Client: The target is a MarR-family transcriptional regulator from Propionibacteriales. Its site mixes acidic side chains, arginines and exposed nonpolar groups, and a binder must compete with water for the charged ones. How do replacements in an 89-residue minibinder fare there?

Target sequence: MSIEQQRVWRAWLLGSAHIASRLSQDLRRHGLELCEYEILASLSEADDYAVRMSVLATEVHQSRSRLTHTVKRLEARGLVTREPDVRDRRGVVARLSPAGIDLLRQAAPDHLRTVRHIFVDPVDPEDFAAMGRAMRAVLSVPD

Starting binder: AVPLIRALLRNGDLAAAIYFIDSYLERKATESADPGAAARAFVRIADFMPRVIPADQEGVLEEFRERLAELRDSGIFDPEALREVLREQ

The two are predicted to dock like this:
Amino acid sequence: MSIEQQRVWRAWLLGSAHIASRLSQDLRRHGLELCEYEILASLSEADDYAVRMSVLATEVHQSRSRLTHTVKRLEARGLVTREPDVRDRRGVVARLSPAGIDLLRQAAPDHLRTVRHIFVDPVDPEDFAAMGRAMRAVLSVPD
Amino acid sequence: AVPLIRALLRNGDLAAAIYFIDSYLERKATESADPGAAARAFVRIADFMPRVIPADQEGVLEEFRERLAELRDSGIFDPEALREVLREQ
């Protein structure tokens, strides 16, 4: 890497950590970790609030075992339920509960205001668009 | 998606409601082999969601309609599919 490339890489690491720390701090007022919020939000985007665990793991970029651990915690709090998949009994479906919907309704406006404040507002629109292009390129690298 | 979006709109949390509408439609556009799936979902939302906003909150309804128009024109939908779906109304 060039010196310029190394400086961009370090800025990315620090900036990403700063964003994640601030988002986590704000979500704690709602009793949520960032990874928990992301699971609830992903479920809310499904038609029936229900997603197969294998699909959900892909959507939130987590291993199946890590996702299962987090979903168990959410289930113990009554925010999510798990059910057998009616189409494949070996499959498990996660579903957002009414309590989970209500918690997300309360948390999402605050969370999105923080996203706007720390991630959108301080960055020039041209740089923001370029960052979107850069991250799409990164996501295109095969696992 | 509909119950959360409905609850946000009833509370006047318009920015959050639009965020989840856009996220839902982008998922539809990405996940479906049918190029019209996202456009049909958009039309359903545009038809039903204004009724959720209380009649005495006309300013919220007007801003919501403006945001839906921006989303329609944002390039998320296949242009031919959108035109076809709107014609079928």

Consultant: All the structures and outcomes here are computed, not measured. Each step is made on, and compared with, the best design so far, called the parent.

Client: In binder helix 1, Leu4 contacts target Leu104 and Arg105 and makes a backbone hydrogen bond to Tyr49. In helix 2, Phe20 touches target Ala108. Is binding lost with Leu4→Lys/Phe20→Ile?

Consultant: Yes, predicted binding declines, and no reliable pose emerges. Burying a charge may be costly, but neither replacement can be blamed alone.

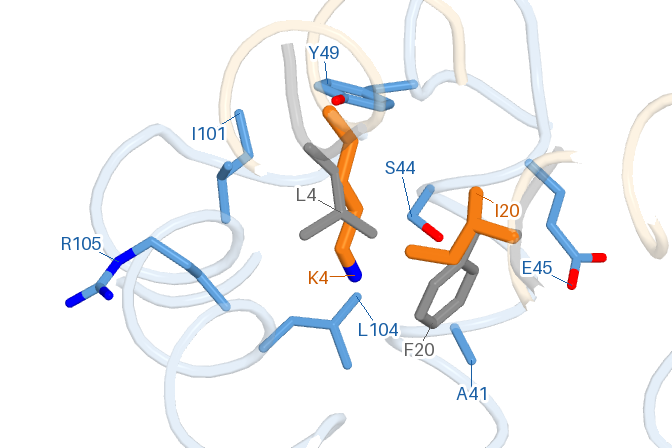
Leu4→Lys/Phe20→Ile on the parent's pose, with old side chains gray, new ones orange and target residues, including Tyr49, Leu104 and Arg105, blue. The close-ups each come from a single predicted structure, whose polar contacts are dashed; the text counts only contacts that most of the models share.

Client: Binder loop residue Asp13 rests against target Pro109. Does Asp13→Glu improve binding?

Consultant: Yes, in the prediction, and this becomes the parent. Glu13 keeps that contact and adds a salt bridge to target Arg113, probably because the extra methylene extends its reach.

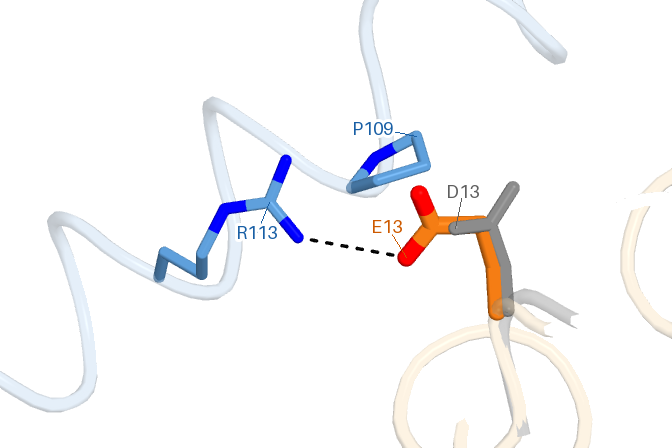
Asp13→Glu beside target Pro109 and Arg113.

Client: Ser23, in binder helix 2, hydrogen-bonds to target Glu45. How does Ser23→Arg alter the interaction?

Consultant: The modelled interaction is enhanced, and Arg23 is carried forward. It lies against target Ala41 and forms a salt bridge with Glu45, suggesting that a long cation suits this acidic patch.

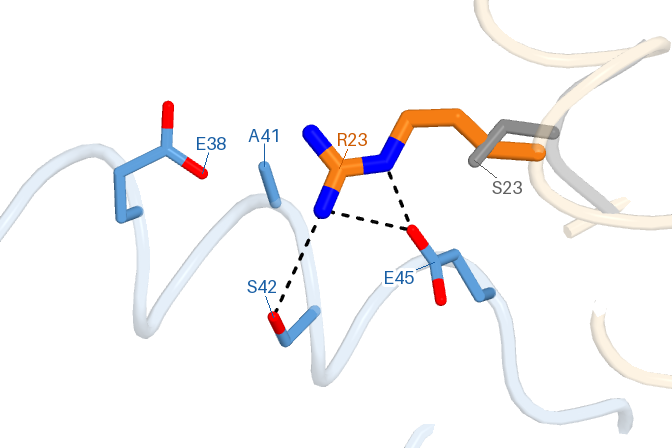
Ser23→Arg with target Glu38, Ala41, Ser42 and Glu45.

Client: Binder Glu13 pairs with target Arg113. Is Glu13→Arg likely to hurt?

Consultant: Yes, predicted binding suffers badly, leaving no dependable pose. The likely cause is that repulsion replaces attraction beside the target's arginine.

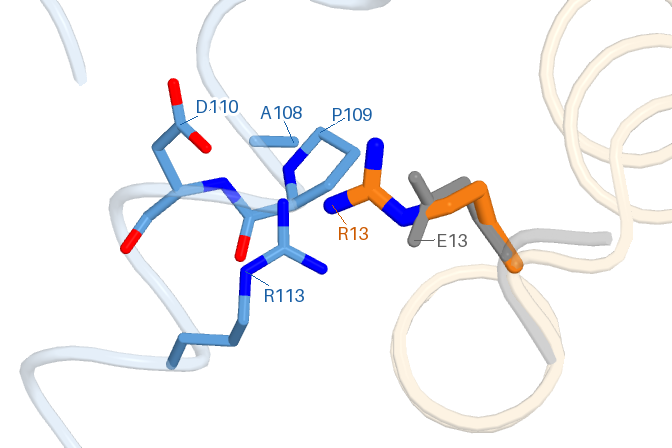
Glu13→Arg on the parent's pose, near target Pro109 and Arg113.

Client: Ala39, in binder helix 3, has no steady target contact. Assuming Ala39→Gln, is binding predicted to drop?

Consultant: No, it's predicted to stay level, so the parent stands. Glutamine likewise lies away from the target.

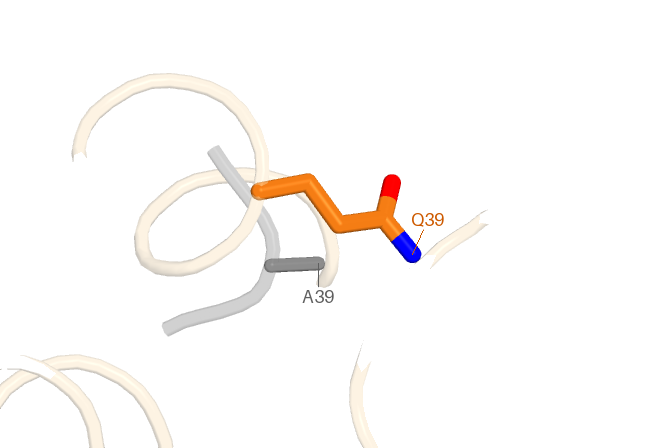
Ala39→Gln, with no target residue close enough to draw.

Client: Ala7, in binder helix 1, sits against target Arg105. Is binding lost with Ala7→Tyr?

Consultant: Yes, computed binding declines sharply, and the binder cannot be placed with confidence. There is probably too little room for an aromatic ring.

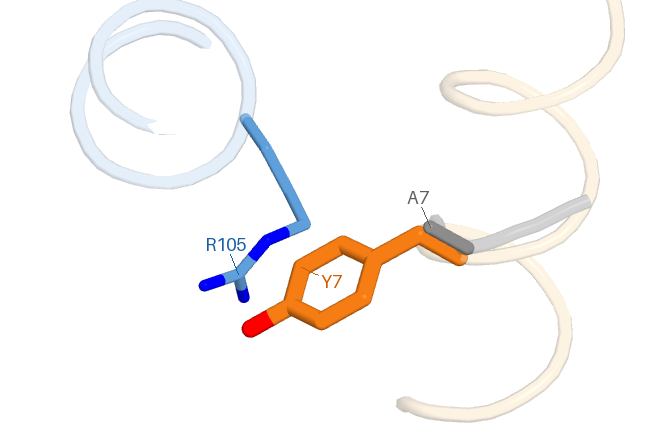
Ala7→Tyr on the parent's pose, beside target Arg105.

Client: Tyr24, in binder helix 2, touches and hydrogen-bonds to target Asp47. Does Tyr24→Phe improve binding?

Consultant: No, it makes predicted binding far worse, with no trustworthy pose. Only the hydroxyl is removed, so its bond to the carboxylate appears important.

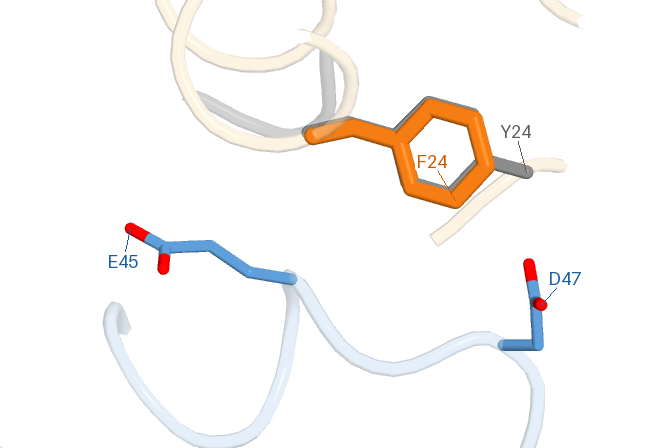
Tyr24→Phe on the parent's pose, near target Glu45 and Asp47.

Client: Binder Glu13 meets target Pro109 and Arg113. How does Glu13→Asp alter the interaction in this parent?

Consultant: The modelled interaction is diminished, so glutamate stays. Aspartate touches the proline but loses the salt bridge, which suggests that the charge needs sufficient reach to be useful.

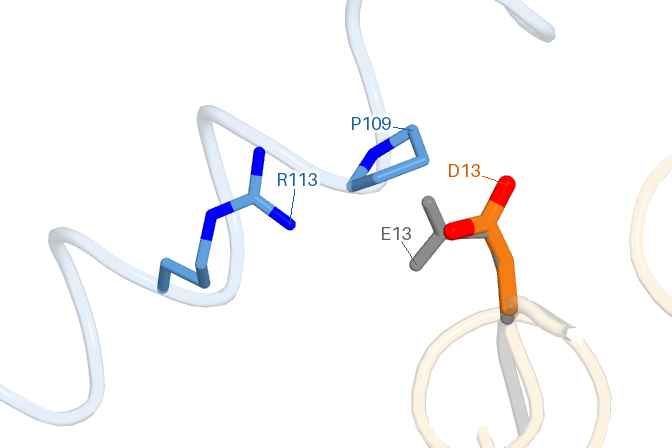
Glu13→Asp with target Pro109 and Arg113.

Client: Asn11, in binder helix 1, only grazes target Arg105. Is Asn11→Asp likely to hurt?

Consultant: No, it's expected to help, and Asp11 joins the parent. It forms a salt bridge with that arginine, while binder Arg27 gains one with target Glu45. Adding a complementary charge with little change in shape probably explains the gain.

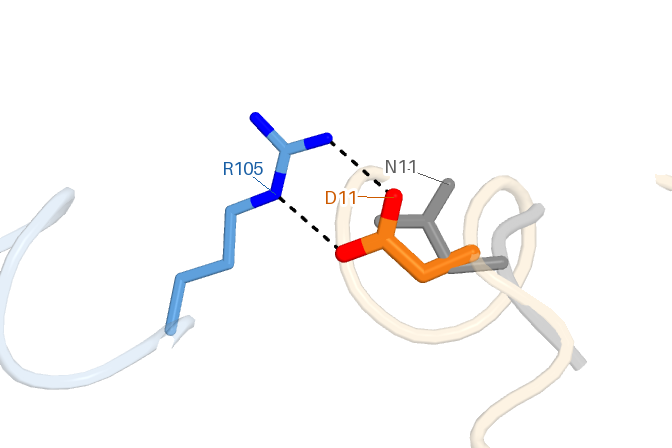
Asn11→Asp beside target Arg105.

Client: Binder Phe20 now nestles among target Ala41, Leu104 and Ala108. With Phe20→Met, is binding predicted to drop?

Consultant: No, it's predicted to hold, and phenylalanine stays. Methionine merely brushes target Ser44 and Ala108. Elsewhere, binder Ala1 gains a backbone hydrogen bond with target Asp47, and binder Arg27 trades its bridge to target Glu45 for contact with Ala46. These shifts may cancel out.

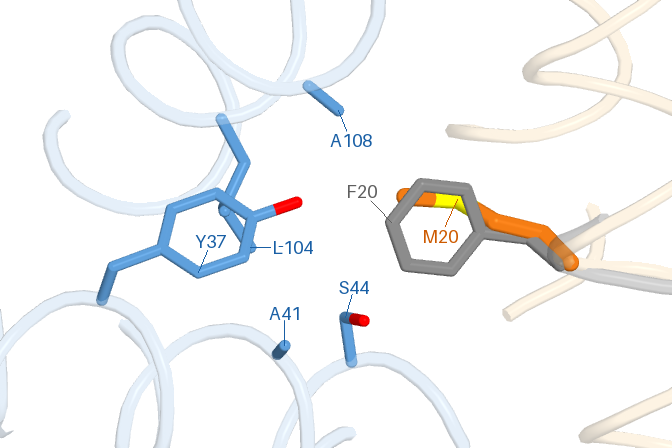
Phe20→Met among target Ala41, Ser44, Leu104 and Ala108.

Client: Tyr19, in binder helix 2, leans on target Leu112. Is binding lost with Tyr19→Phe?

Consultant: No, predicted binding is preserved, and the parent is unchanged. The ring still meets the leucine, so this hydroxyl seems dispensable. Binder Arg27 loses its bridge to target Glu45 without evident cost.

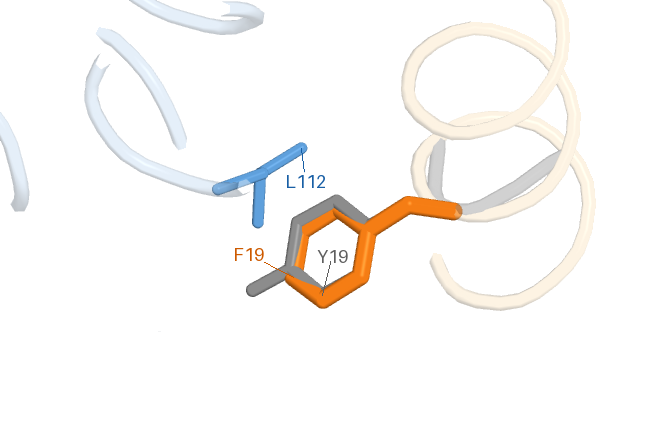
Tyr19→Phe beside target Leu112.

Client: At the binder's N-terminus, Ala1 makes backbone hydrogen bonds with target Ala46 and Tyr49. In helix 2, Lys28 pairs with target Asp47. Does Ala1→Met/Lys28→Phe improve binding?

Consultant: No, computed binding is much worse. Neither new residue holds a target contact, binder Tyr24 loses its packing against target Asp47, and binder Arg27 its bridge to target Glu45. Removing the lysine's charge may contribute, but the replacements cannot be separated.

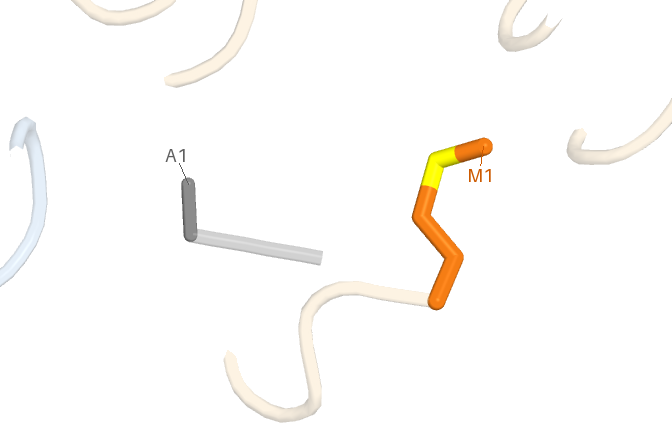
Ala1→Met, with the parent laid onto the new pose and no target residue near enough to draw.

Client: Binder Glu13 bridges to target Arg113, and Arg27, in helix 2, to target Glu45 and Glu59. How does Glu13→Ile/Arg27→Lys alter the interaction?

Consultant: The predicted interaction is greatly diminished, and the pose is uncertain. Losing the acid fits the other results at position 13, though lysine's shorter reach could also matter.

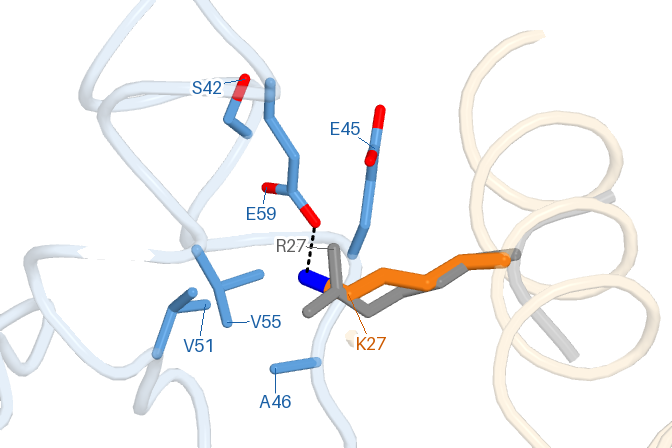
Arg27→Lys near target Glu45, Val55 and Glu59.

Client: Leu8, in binder helix 1, contacts target Arg105 and Pro109. Is Leu8→Met likely to hurt?

Consultant: No, the modelled interaction stays about the same, and leucine remains. Methionine lightly touches target Leu104, Arg105 and Ala108, so an exact fit seems unnecessary here.

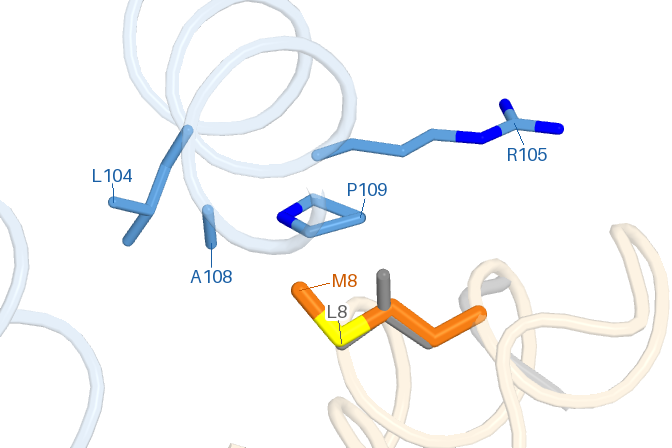
Leu8→Met with target Leu104, Arg105, Ala108 and Pro109.

Client: Pro3, in binder helix 1, lies against target Tyr49. Assuming Pro3→Ala, is binding predicted to drop?

Consultant: No, it's predicted to stay level, and proline is kept. Alanine retains the contact and adds a backbone hydrogen bond to that tyrosine, perhaps offset by binder Phe20 losing touch with target Leu104.

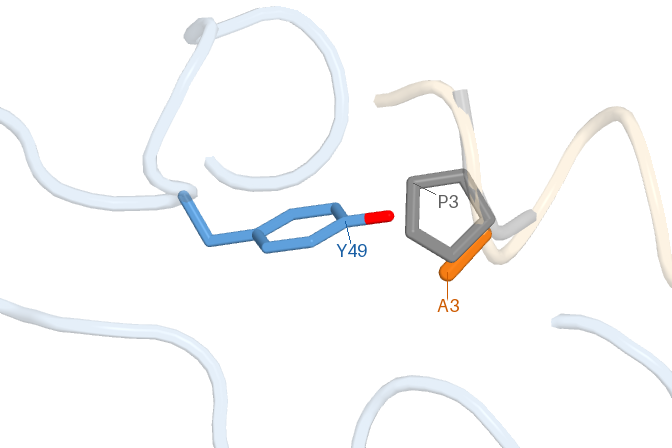
Pro3→Ala beside target Tyr49.

Client: Binder Leu4 now fits against target Ile101, Leu104 and Arg105, with its backbone bond to Tyr49. Is binding lost with Leu4→Ala?

Consultant: Yes, predicted binding falls steeply. The binder adopts a different pose, where Ala4 just grazes target Leu13. A methyl group is probably too small to anchor it at the original patch.

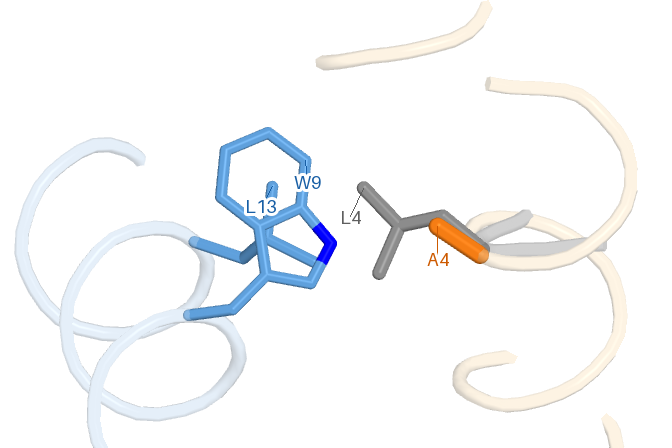
Leu4→Ala, with the parent laid onto the new pose, near target Trp9 and Leu13.

Client: Starting from those same leucine contacts, does Leu4→Met improve binding?

Consultant: No, the prediction is roughly neutral, so leucine stays. Methionine keeps the backbone bond and contacts target Ser44, Tyr49, Ile101 and Leu104. Nonpolar bulk seems to be what this position needs.

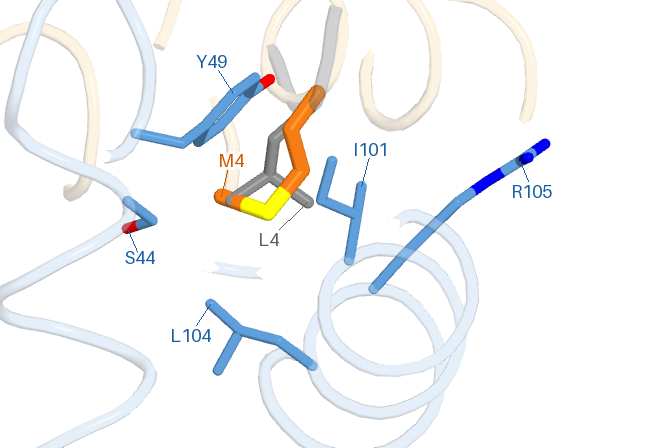
Leu4→Met among target Ser44, Tyr49, Ile101 and Leu104.

Client: Ala15 and Thr30, in binder helix 2, have no lasting target contacts. How does Ala15→Glu/Thr30→Arg alter the interaction?

Consultant: The computed interaction is enhanced, and both are kept. Arg30 forms salt bridges with target Glu45 and Glu59, while Glu15 only skims target Arg116. Better charge matching is the likely reason, though neither replacement is assessed alone.

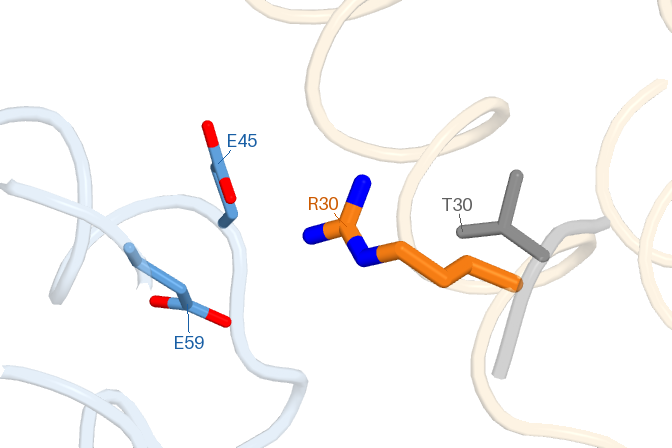
Thr30→Arg with target Glu45 and Glu59.

Client: Which design ranks highest overall?

Consultant: The one carrying Asn11→Asp/Asp13→Glu/Ala15→Glu/Ser23→Arg/Thr30→Arg. It is predicted to bind far better than the start, with a confidently modelled interface.

Its sequence: AVPLIRALLRDGELEAAIYFIDRYLERKARESADPGAAARAFVRIADFMPRVIPADQEGVLEEFRERLAELRDSGIFDPEALREVLREQ

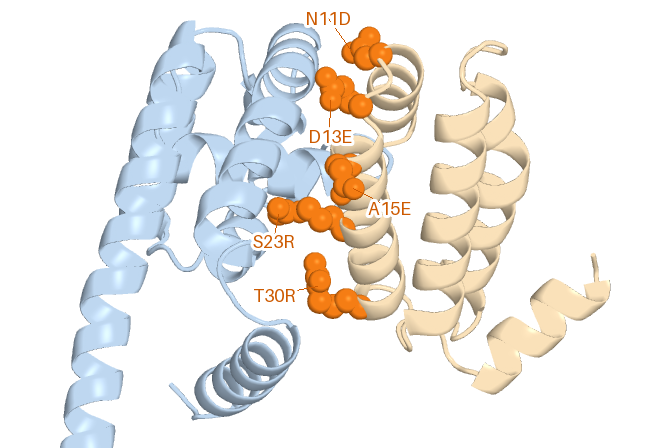
The whole complex, with the target pale blue, the binder pale orange and side chains that differ from the start as orange spheres.

Client: What does this target want from a binder?

Consultant: The predictions favor a nonpolar center flanked by matched charges. In the center, that means leucine or methionine at binder position 4, a small residue at 7, and nonpolar groups at 8, 19 and 20, where conservative replacements are tolerated.

Facing target Arg105 and Arg113, they favor binder acids: aspartate at 11 and the longer glutamate at 13. Facing target Glu38, Glu45, Asp47 and Glu59, the favored binder presents Arg23, Arg27, Lys28 and Arg30, of which only Arg23 is assessed alone, together with the hydroxyl of Tyr24.

They argue against shrinking position 4, crowding 7, shortening or reversing the charge at 13, and removing the hydrogen-bond donor at 24.